The target is a secretion system C-terminal sorting domain-containing protein from a Flavobacteriales bacterium.

Target sequence: MDSSEIDLRISPNPANDYINVEVDFKSQPSEIVLISERGYIYFKKDISSIRSSQEFTVDISTVPAGKYLVTVVNGKTYTTPQKLVVVR

Starting nanobody: DVQLVESGGGVVQPGGSLRLSCVASGYNVKIVEAGWYRQAPGKEREKVAHISRFDPPTYADSAKGRFTISRDESKNTVYLQMNSLRPEDTAAYYCRAFILPSLRFYWGQGTLVTVSS

Predicted structure:
């Protein structure tokens, strides 16, 4: 399975406390993660209960300022990682 | 089953060059970021170079100007081009990479580089 077939859009970028997420994820329930450039997962949220919305908001107020990759994963597949800058 | 496999080590004379490769294998895997580390006998393992998706690659002072880290996304491979090799570069070289979808770091088995006349 090629992750390039799965759309992920996030806004705003740069972001402060929140991001709006659009994802077209055709398979099973999944998680959204923010990964620092050093590989630490600073944020992980179960989004498997998001059923009808093409867009949802994620509270990232606990995430330190910095540069992150954002991806949605389900153990087998993942969206193409998107760059996010968190500002404080 | 995710594995990182290094290759390209060997014996070279001072001033020579080697190109190390680190290949990530497994089902549907992607290297997010990676680094090369080395460990000489009796010394602690040290980072030599790092490549991410944001900033330009970074290097240890001992490697700057001589080593270049790069990646080939289509092959899930990270390279270390080592030029102007010196006896003090002799070490086991290890790849470390953060992998999707497992969301974990992996180490390779290491490849030996020996620089001697």
């Amino acid at each position: 399975m090629d992750s390039s077939e799965i759309d992920l859009r996030i806004s705003p970028n740069p972001a402060n406390d929140y991001i709006n997420v659009e994802v077209d994820f055709k398979s099973q329930p999944s998680e959204i993660v923010l990964i620092s450039e050093r590989g630490y997962i600073y944020f992980k949220k179960d989004i498997s209960s998001i059923r009808s919305s093409q867009e949802f908001t994620v509270d990232i107020s606990t995430v330190p300022a910095g540069k992150y990759l954002v991806t949605v994963v389900n153990g087998k597949t993942y969206t193409t990682p998107q760059k996010l800058v968190v500002v404080r | 089953d995710v594995q990182l496999v290094e290759s390209g080590g060997g014996v070279v004379q001072p001033g020579g060059s080697l190109r190390l490769s680190c290949v990530a294998s497994g089902y549907n895997v992607k290297i997010v970021e990676a680094g090369w580390y080395r460990q000489a006998p009796g010394k602690e393992r040290e980072k030599v170079a790092h490549i991410s998706r944001f900033d330009p690659p970074t290097y240890a002072d001992s490697a700057k100007g001589r080593f270049t880290i790069s990646r080939d996304e289509s092959k899930n491979t990270v390279y270390l081009q080592m030029n102007s090799l010196r006896p003090e570069d002799t070490a086991a070289y290890y790849c470390r990479a953060f992998i999707l979808p497992s969301l974990r770091f992996y180490w390779g088995q290491g490849t030996l580089v020996t620089v001697s006349s």

All structures here are computed, so every effect on binding is a prediction rather than a measurement.

## Mutant 1

Numbering the nanobody sequentially, the mutations are Asn28 to Gln in CDR1, and His50 to Tyr and Phe54 to Arg in CDR2. The calculation strongly disfavors them, so the starting design remains the parent. In it, Asn28 hydrogen-bonds to the target's Lys76 and Tyr78, His50 grazes Glu37, and Phe54 lies against Leu69, Lys67 and Lys83. Arginine between those lysines could be repelled, but the mutant has no reliable pose to inspect.

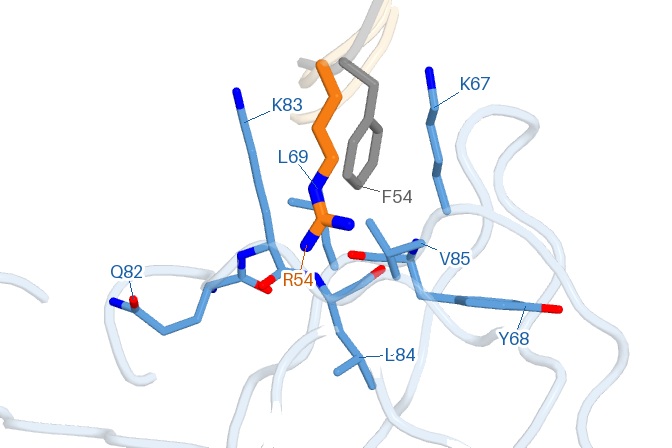
Phe54 to Arg, overlaid on the parent's pose near target Lys67, Leu69 and Lys83, with the old side chain gray, the new orange and the target blue. Dashes in these pictures mark polar contacts in a single prediction; the discussion ignores those that don't recur across predictions.

## Mutant 2

Changing Ser52 to Ile in CDR2 and Phe98 to Ser in CDR3 makes binding far less likely, by the model. Again the pose is uncertain. Isoleucine may crowd the target's Glu37, which Ser52 just reaches, while serine cannot replace the ring covering target Ile35, Gly39 and Ile41.

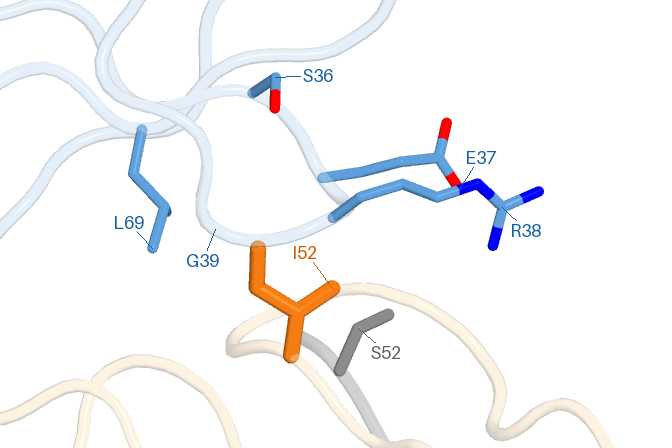
Ser52 to Ile beside target Ser36, Glu37 and Arg38.

## Mutant 3

Phe98 to Trp alone is predicted to be harmful. The indole keeps the same target partners and adds a hydrogen bond to the Gly39 backbone, but the binder's Leu100 shifts from target Thr71 toward Pro81. The larger ring may be displacing its neighbors.

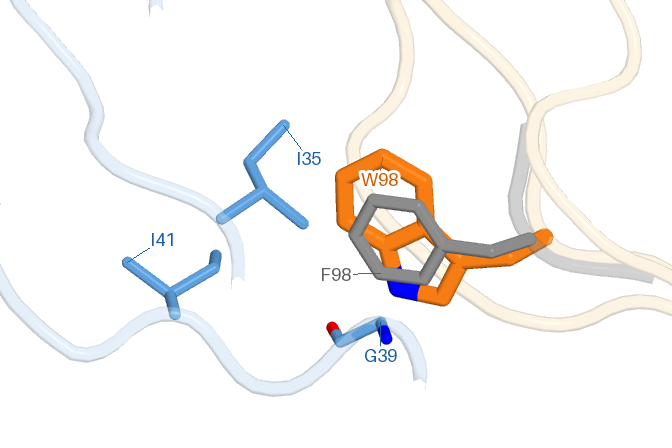
Phe98 to Trp with target Ile35, Gly39 and Ile41.

## Mutant 4

Asn28 to Arg and Glu33 to Leu in CDR1, with Arg53 to Tyr in CDR2, are favored by the calculation and give a new parent. Leu33 lies along the target's Glu37 and Arg38, plausibly suiting this spot better than an acid so near Glu37. Tyr53 keeps the contact with target Leu69 and adds Pro81, a good partner for a ring. Arg28 gives up the asparagine's hydrogen bonds and only skims the surface. The credit cannot be divided among them.

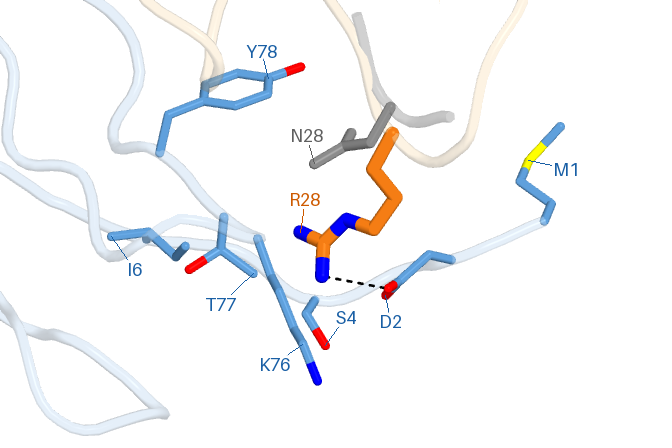
Asn28 to Arg near target Asp2, Lys76 and Tyr78.

## Mutant 5

The calculation strongly disfavors Arg28 to Tyr with CDR3's Pro101 to Trp. Proline nestles among the target's Val73, Gly75, Lys76 and Tyr78, whereas tryptophan retains only Lys76, suggesting that it is too big for the niche. Tyr28, like the arginine, is marginal to the interface.

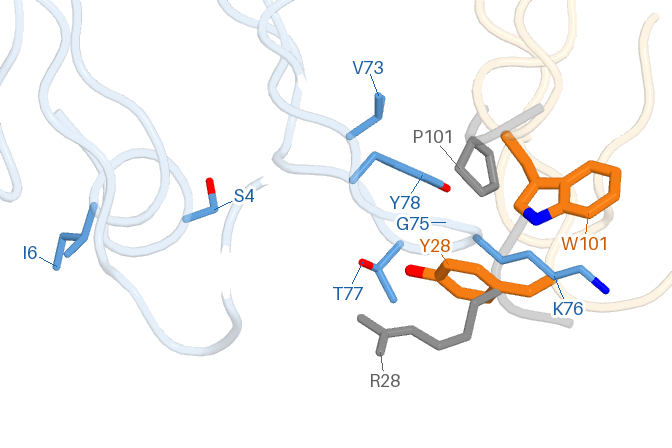
Pro101 to Trp and Arg28 to Tyr around target Val73, Lys76 and Tyr78.

## Mutant 6

Lys30 to Leu and Val32 to Leu, both in CDR1, are predicted to be helpful, and this becomes the parent. Leu30 keeps the lysine's contacts with target Tyr78 and Pro81 without bringing a charge. Valine reached only target Leu69, but Leu32 extends to Ile35 and Pro81. Together they probably cover this nonpolar patch more fully.

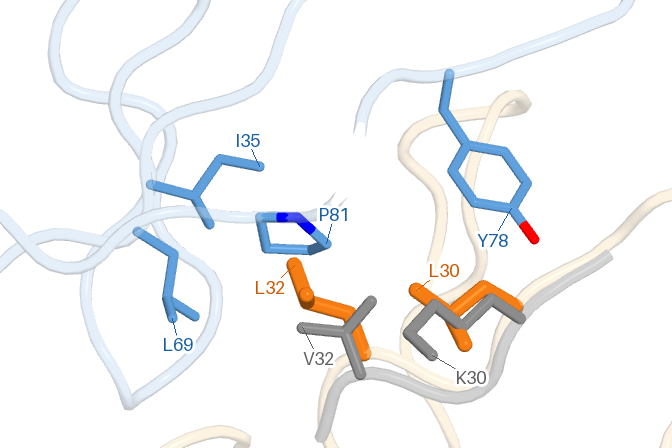
Val32 to Leu and Lys30 to Leu against target Ile35, Leu69, Tyr78 and Pro81.

## Mutant 7

With Leu30 to Ser and Phe54 to Thr, the design is less likely to bind, by the model. Ser30 loses target Pro81, and Thr54 keeps only Lys83, letting go of Leu69, Pro81 and Gln82. Small polar side chains seem to leave the patch exposed.

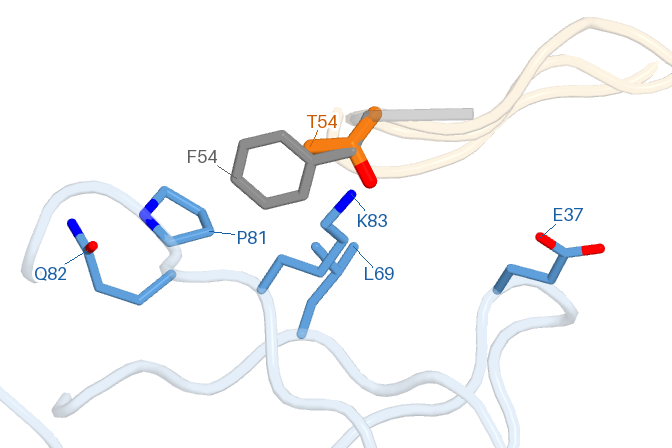
Phe54 to Thr near target Leu69, Pro81 and Lys83.

## Mutant 8

Phe98 to Trp, now on the current parent, is disfavored by the calculation. The ring still covers target Ile35, Gly39 and Ile41, but the binder's Leu32 loses Ile35. In both backgrounds, then, the extra bulk costs a neighbor a contact.

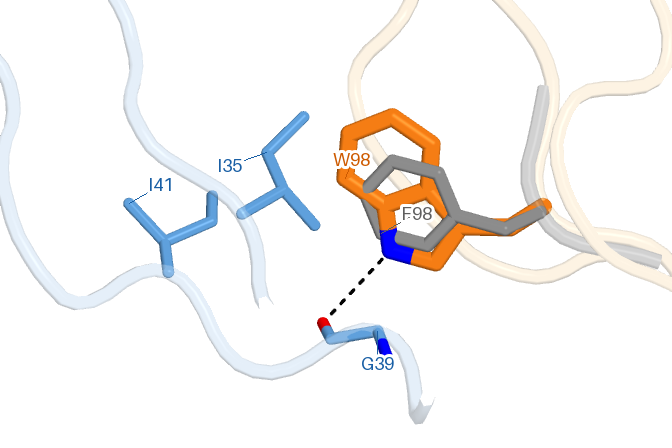
Phe98 to Trp beside target Ile35, Gly39 and Ile41.

## Mutant 9

Leu32 to Pro with Phe98 to Leu is predicted to be harmful. Pro32 abandons target Ile35 and Pro81 and hardly reaches Leu69, while Leu98 holds Ile35 but not Gly39 or Ile41. Both remain nonpolar, so reach and shape apparently matter too.

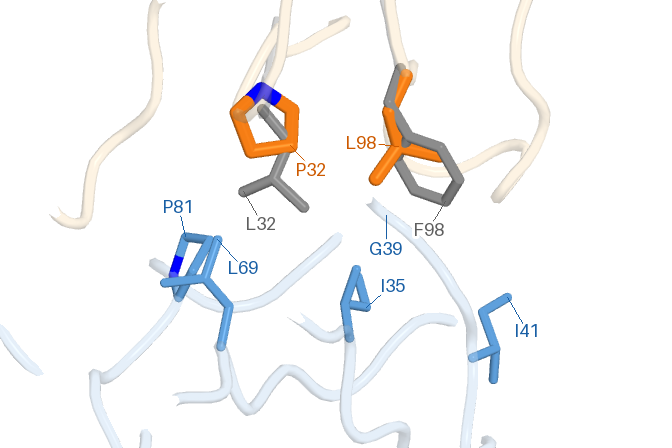
Phe98 to Leu and Leu32 to Pro with target Ile35, Ile41 and Leu69.

## Mutant 10

Three CDR1 mutations, Arg28 to Gly, Leu32 to Val and Leu33 to Met, lower the modeled likelihood of binding. Little changes at 28. Val32 retreats to target Leu69 alone, and Met33 trades Leu69 for Gly39. The binder's His50 and Ser52 also lose their hold on target Glu37, so the damage may extend into CDR2.

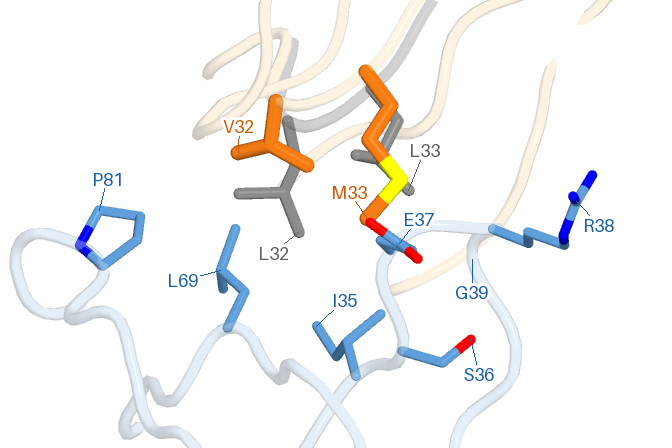
Leu33 to Met and Leu32 to Val near target Ile35, Glu37, Arg38 and Leu69.

## Mutant 11

Arg28 to Gln, Tyr53 to Gly and CDR3's Leu100 to Val are strongly disfavored by the calculation. Gln28 stays peripheral. Gly53 gains a backbone hydrogen bond to target Lys83 but has no ring for Leu69 and Pro81, and the shorter Val100 keeps Tyr78 while losing Thr71. Lost packing is the likeliest cause.

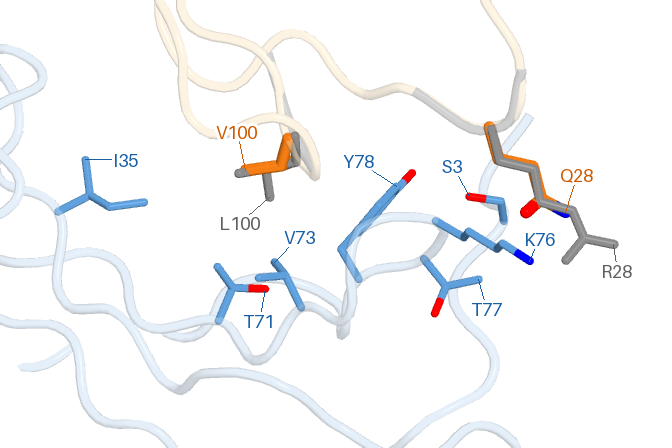
Arg28 to Gln and Leu100 to Val near target Thr71, Lys76 and Tyr78.

## Mutant 12

The model rates Leu30 to Asp with Phe54 to Tyr as less likely to bind. Tyr54 preserves most of the phenylalanine's contacts and hydrogen-bonds to the backbone of target Pro81. Asp30 loses Pro81 and puts a charge against Tyr78, which makes it the more obvious suspect, although neither mutation is tested alone.

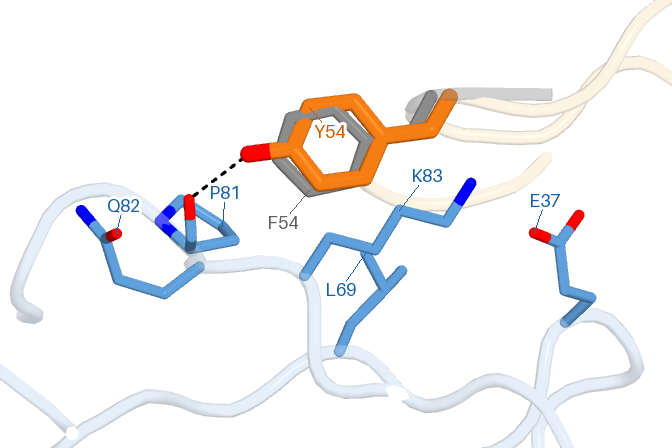
Phe54 to Tyr with target Leu69, Pro81, Gln82 and Lys83.

## Mutant 13

On its own, Asp55 to Arg in CDR2 is predicted to be very harmful. The aspartate forms salt bridges with target Lys67 and Lys83 while sitting close to the like-charged Glu37. Arginine pairs with Glu37 instead, forfeiting the lysines, and the binder's His50 and Ser52 disengage from Glu37. The lysines evidently matter more than the nearby acid in setting the preferred charge.

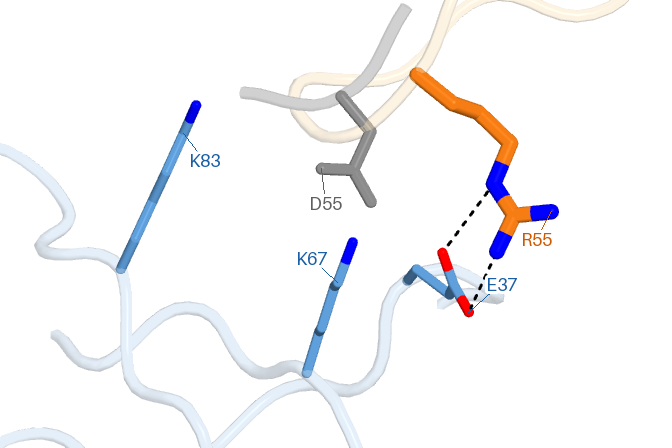
Asp55 to Arg among target Glu37, Lys67 and Lys83.

## Mutant 14

The single mutation Ser52 to Gly is favored by the calculation and is carried forward. It removes the serine's hydrogen bond to target Glu37, but the backbones of binder residues 53, 54 and 55 now bond to that glutamate. Dropping the side chain seems to let the loop cradle the carboxylate, outweighing the loss of Asp55's salt bridge to target Lys83.

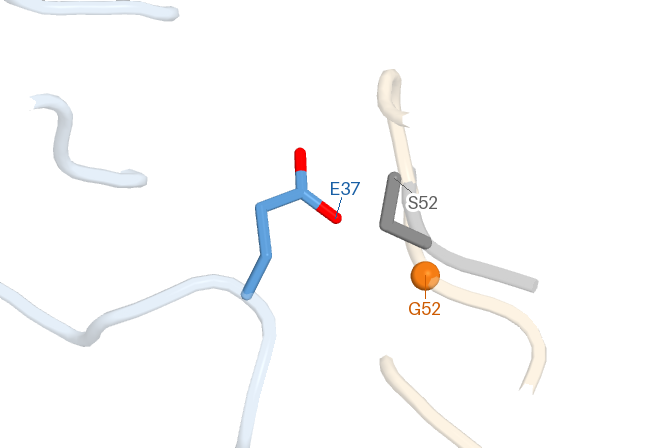
Ser52 to Gly beside target Glu37.

## Mutant 15

Tyr53 to Lys, Asp55 to Leu and Thr58 to Ser, all in CDR2, leave the design far less likely to bind, by the model. Lys53 has no stable contact where tyrosine covered target Leu69 and Pro81. Leu55 cannot pair with Lys67, and Ser58 drops the threonine's hydrogen bond to Arg38. The backbone cradle around target Glu37 comes apart too.

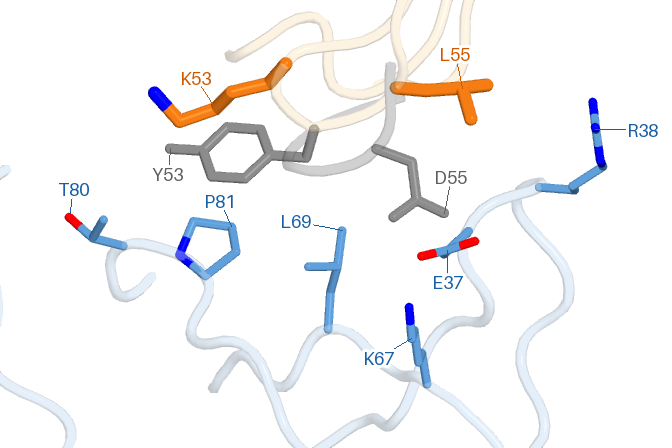
Tyr53 to Lys and Asp55 to Leu near target Glu37, Lys67, Leu69 and Pro81.

## Mutant 16

Tyr53 to Ile with Pro101 to Tyr is predicted to do substantial harm. Ile53 still meets target Leu69 and Pro81 but loses the backbone bond to Glu37. Tyr101, like the earlier tryptophan, holds only target Lys76 and leaves Val73, Thr77 and Tyr78, again suggesting a poor fit for large rings.

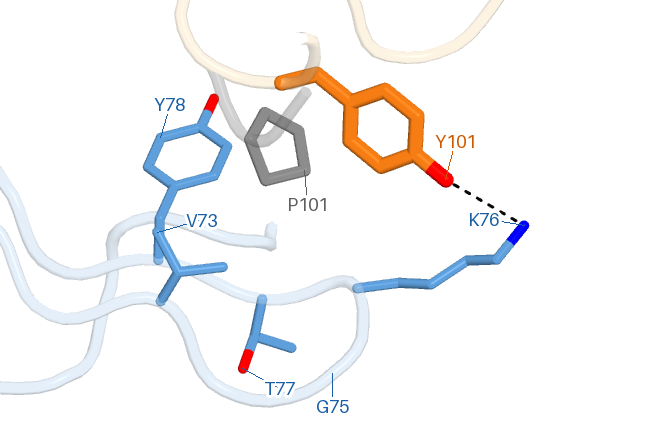
Pro101 to Tyr by target Val73, Lys76 and Tyr78.

## Mutant 17

Arg28 to Tyr, Leu33 to Ile and Leu100 to Gly are heavily disfavored by the calculation. Tyr28 loses the arginine's contact with target Met1, while Ile33 keeps Glu37 and Arg38. Gly100 vacates the space against Thr71 and Tyr78, and the binder's Leu30 and Leu32 also lose contacts. Leu100 may therefore help seat CDR1.

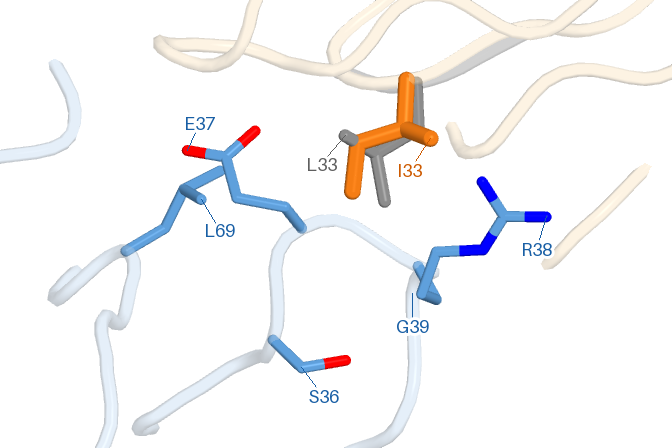
Leu33 to Ile alongside target Glu37, Arg38 and Leu69.

## Mutant 18

Val29 to Phe in CDR1 with Pro101 to Ser is predicted to be harmful. Phe29 loses the valine's faint contact with target Tyr78, and Ser101 merely brushes Gly75 and Lys76. Small size alone seems insufficient at 101, where proline also offers a rigid, nonpolar ring.

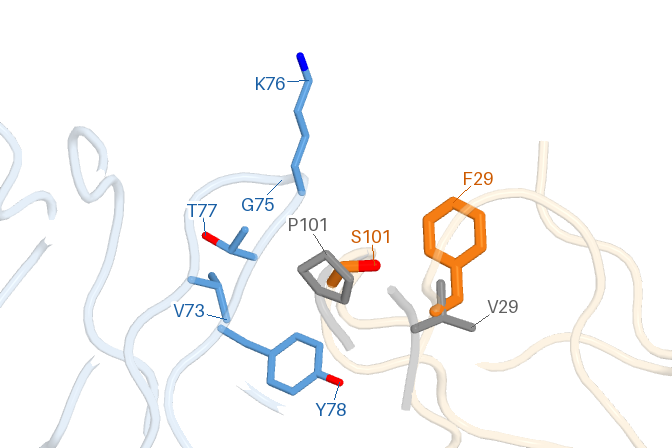
Pro101 to Ser and Val29 to Phe near target Gly75, Lys76 and Tyr78.

## What the target wants

Mutant 14 is the best design overall, strongly favored over the start and modeled with a confident interface. It carries Arg28, Leu30, Leu32, Leu33, Gly52 and Tyr53.

Final nanobody: DVQLVESGGGVVQPGGSLRLSCVASGYRVLILLAGWYRQAPGKEREKVAHIGYFDPPTYADSAKGRFTISRDESKNTVYLQMNSLRPEDTAAYYCRAFILPSLRFYWGQGTLVTVSS

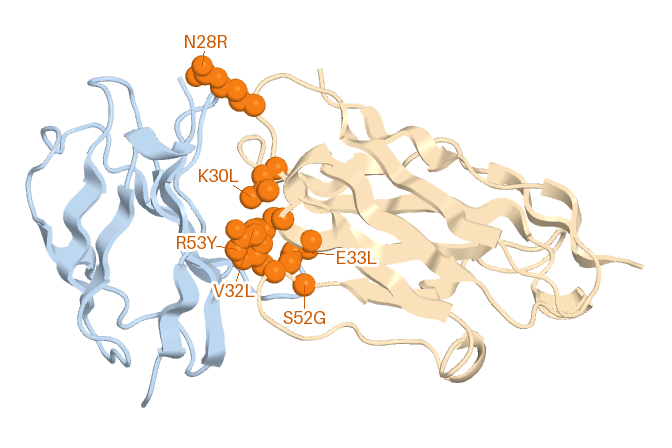
The final complex, with the target pale blue, the binder pale orange and side chains that differ from the start as orange spheres.

The predictions favor close nonpolar coverage of the target's strands and adjoining loops. The binder's Leu30, Leu32, Tyr53 and Phe54 cover target Leu69, Tyr78 and Pro81, while its Leu100 rests on Thr71 and Tyr78. Phenylalanine at 98 suits target Ile35 and Ile41, and proline at 101 fits the niche by Val73 and Lys76. Position 28 is peripheral, with no clear preference established.

Around the target's Glu37 and Arg38, the model prefers leucine at binder position 33, hydrogen bonds from His50 and Thr58, and glycine at 52, which appears to let the CDR2 backbone grip Glu37. Position 55 is best left acidic, facing target Lys67.

The clearest things to avoid, since they are tested alone, are tryptophan at 98 and arginine at 55. Combined mutants also argue against large rings at 101 and against shortening the nonpolar side chains or making them polar. An added hydrogen bond or salt bridge is not predicted to pay when it disturbs the surrounding fit.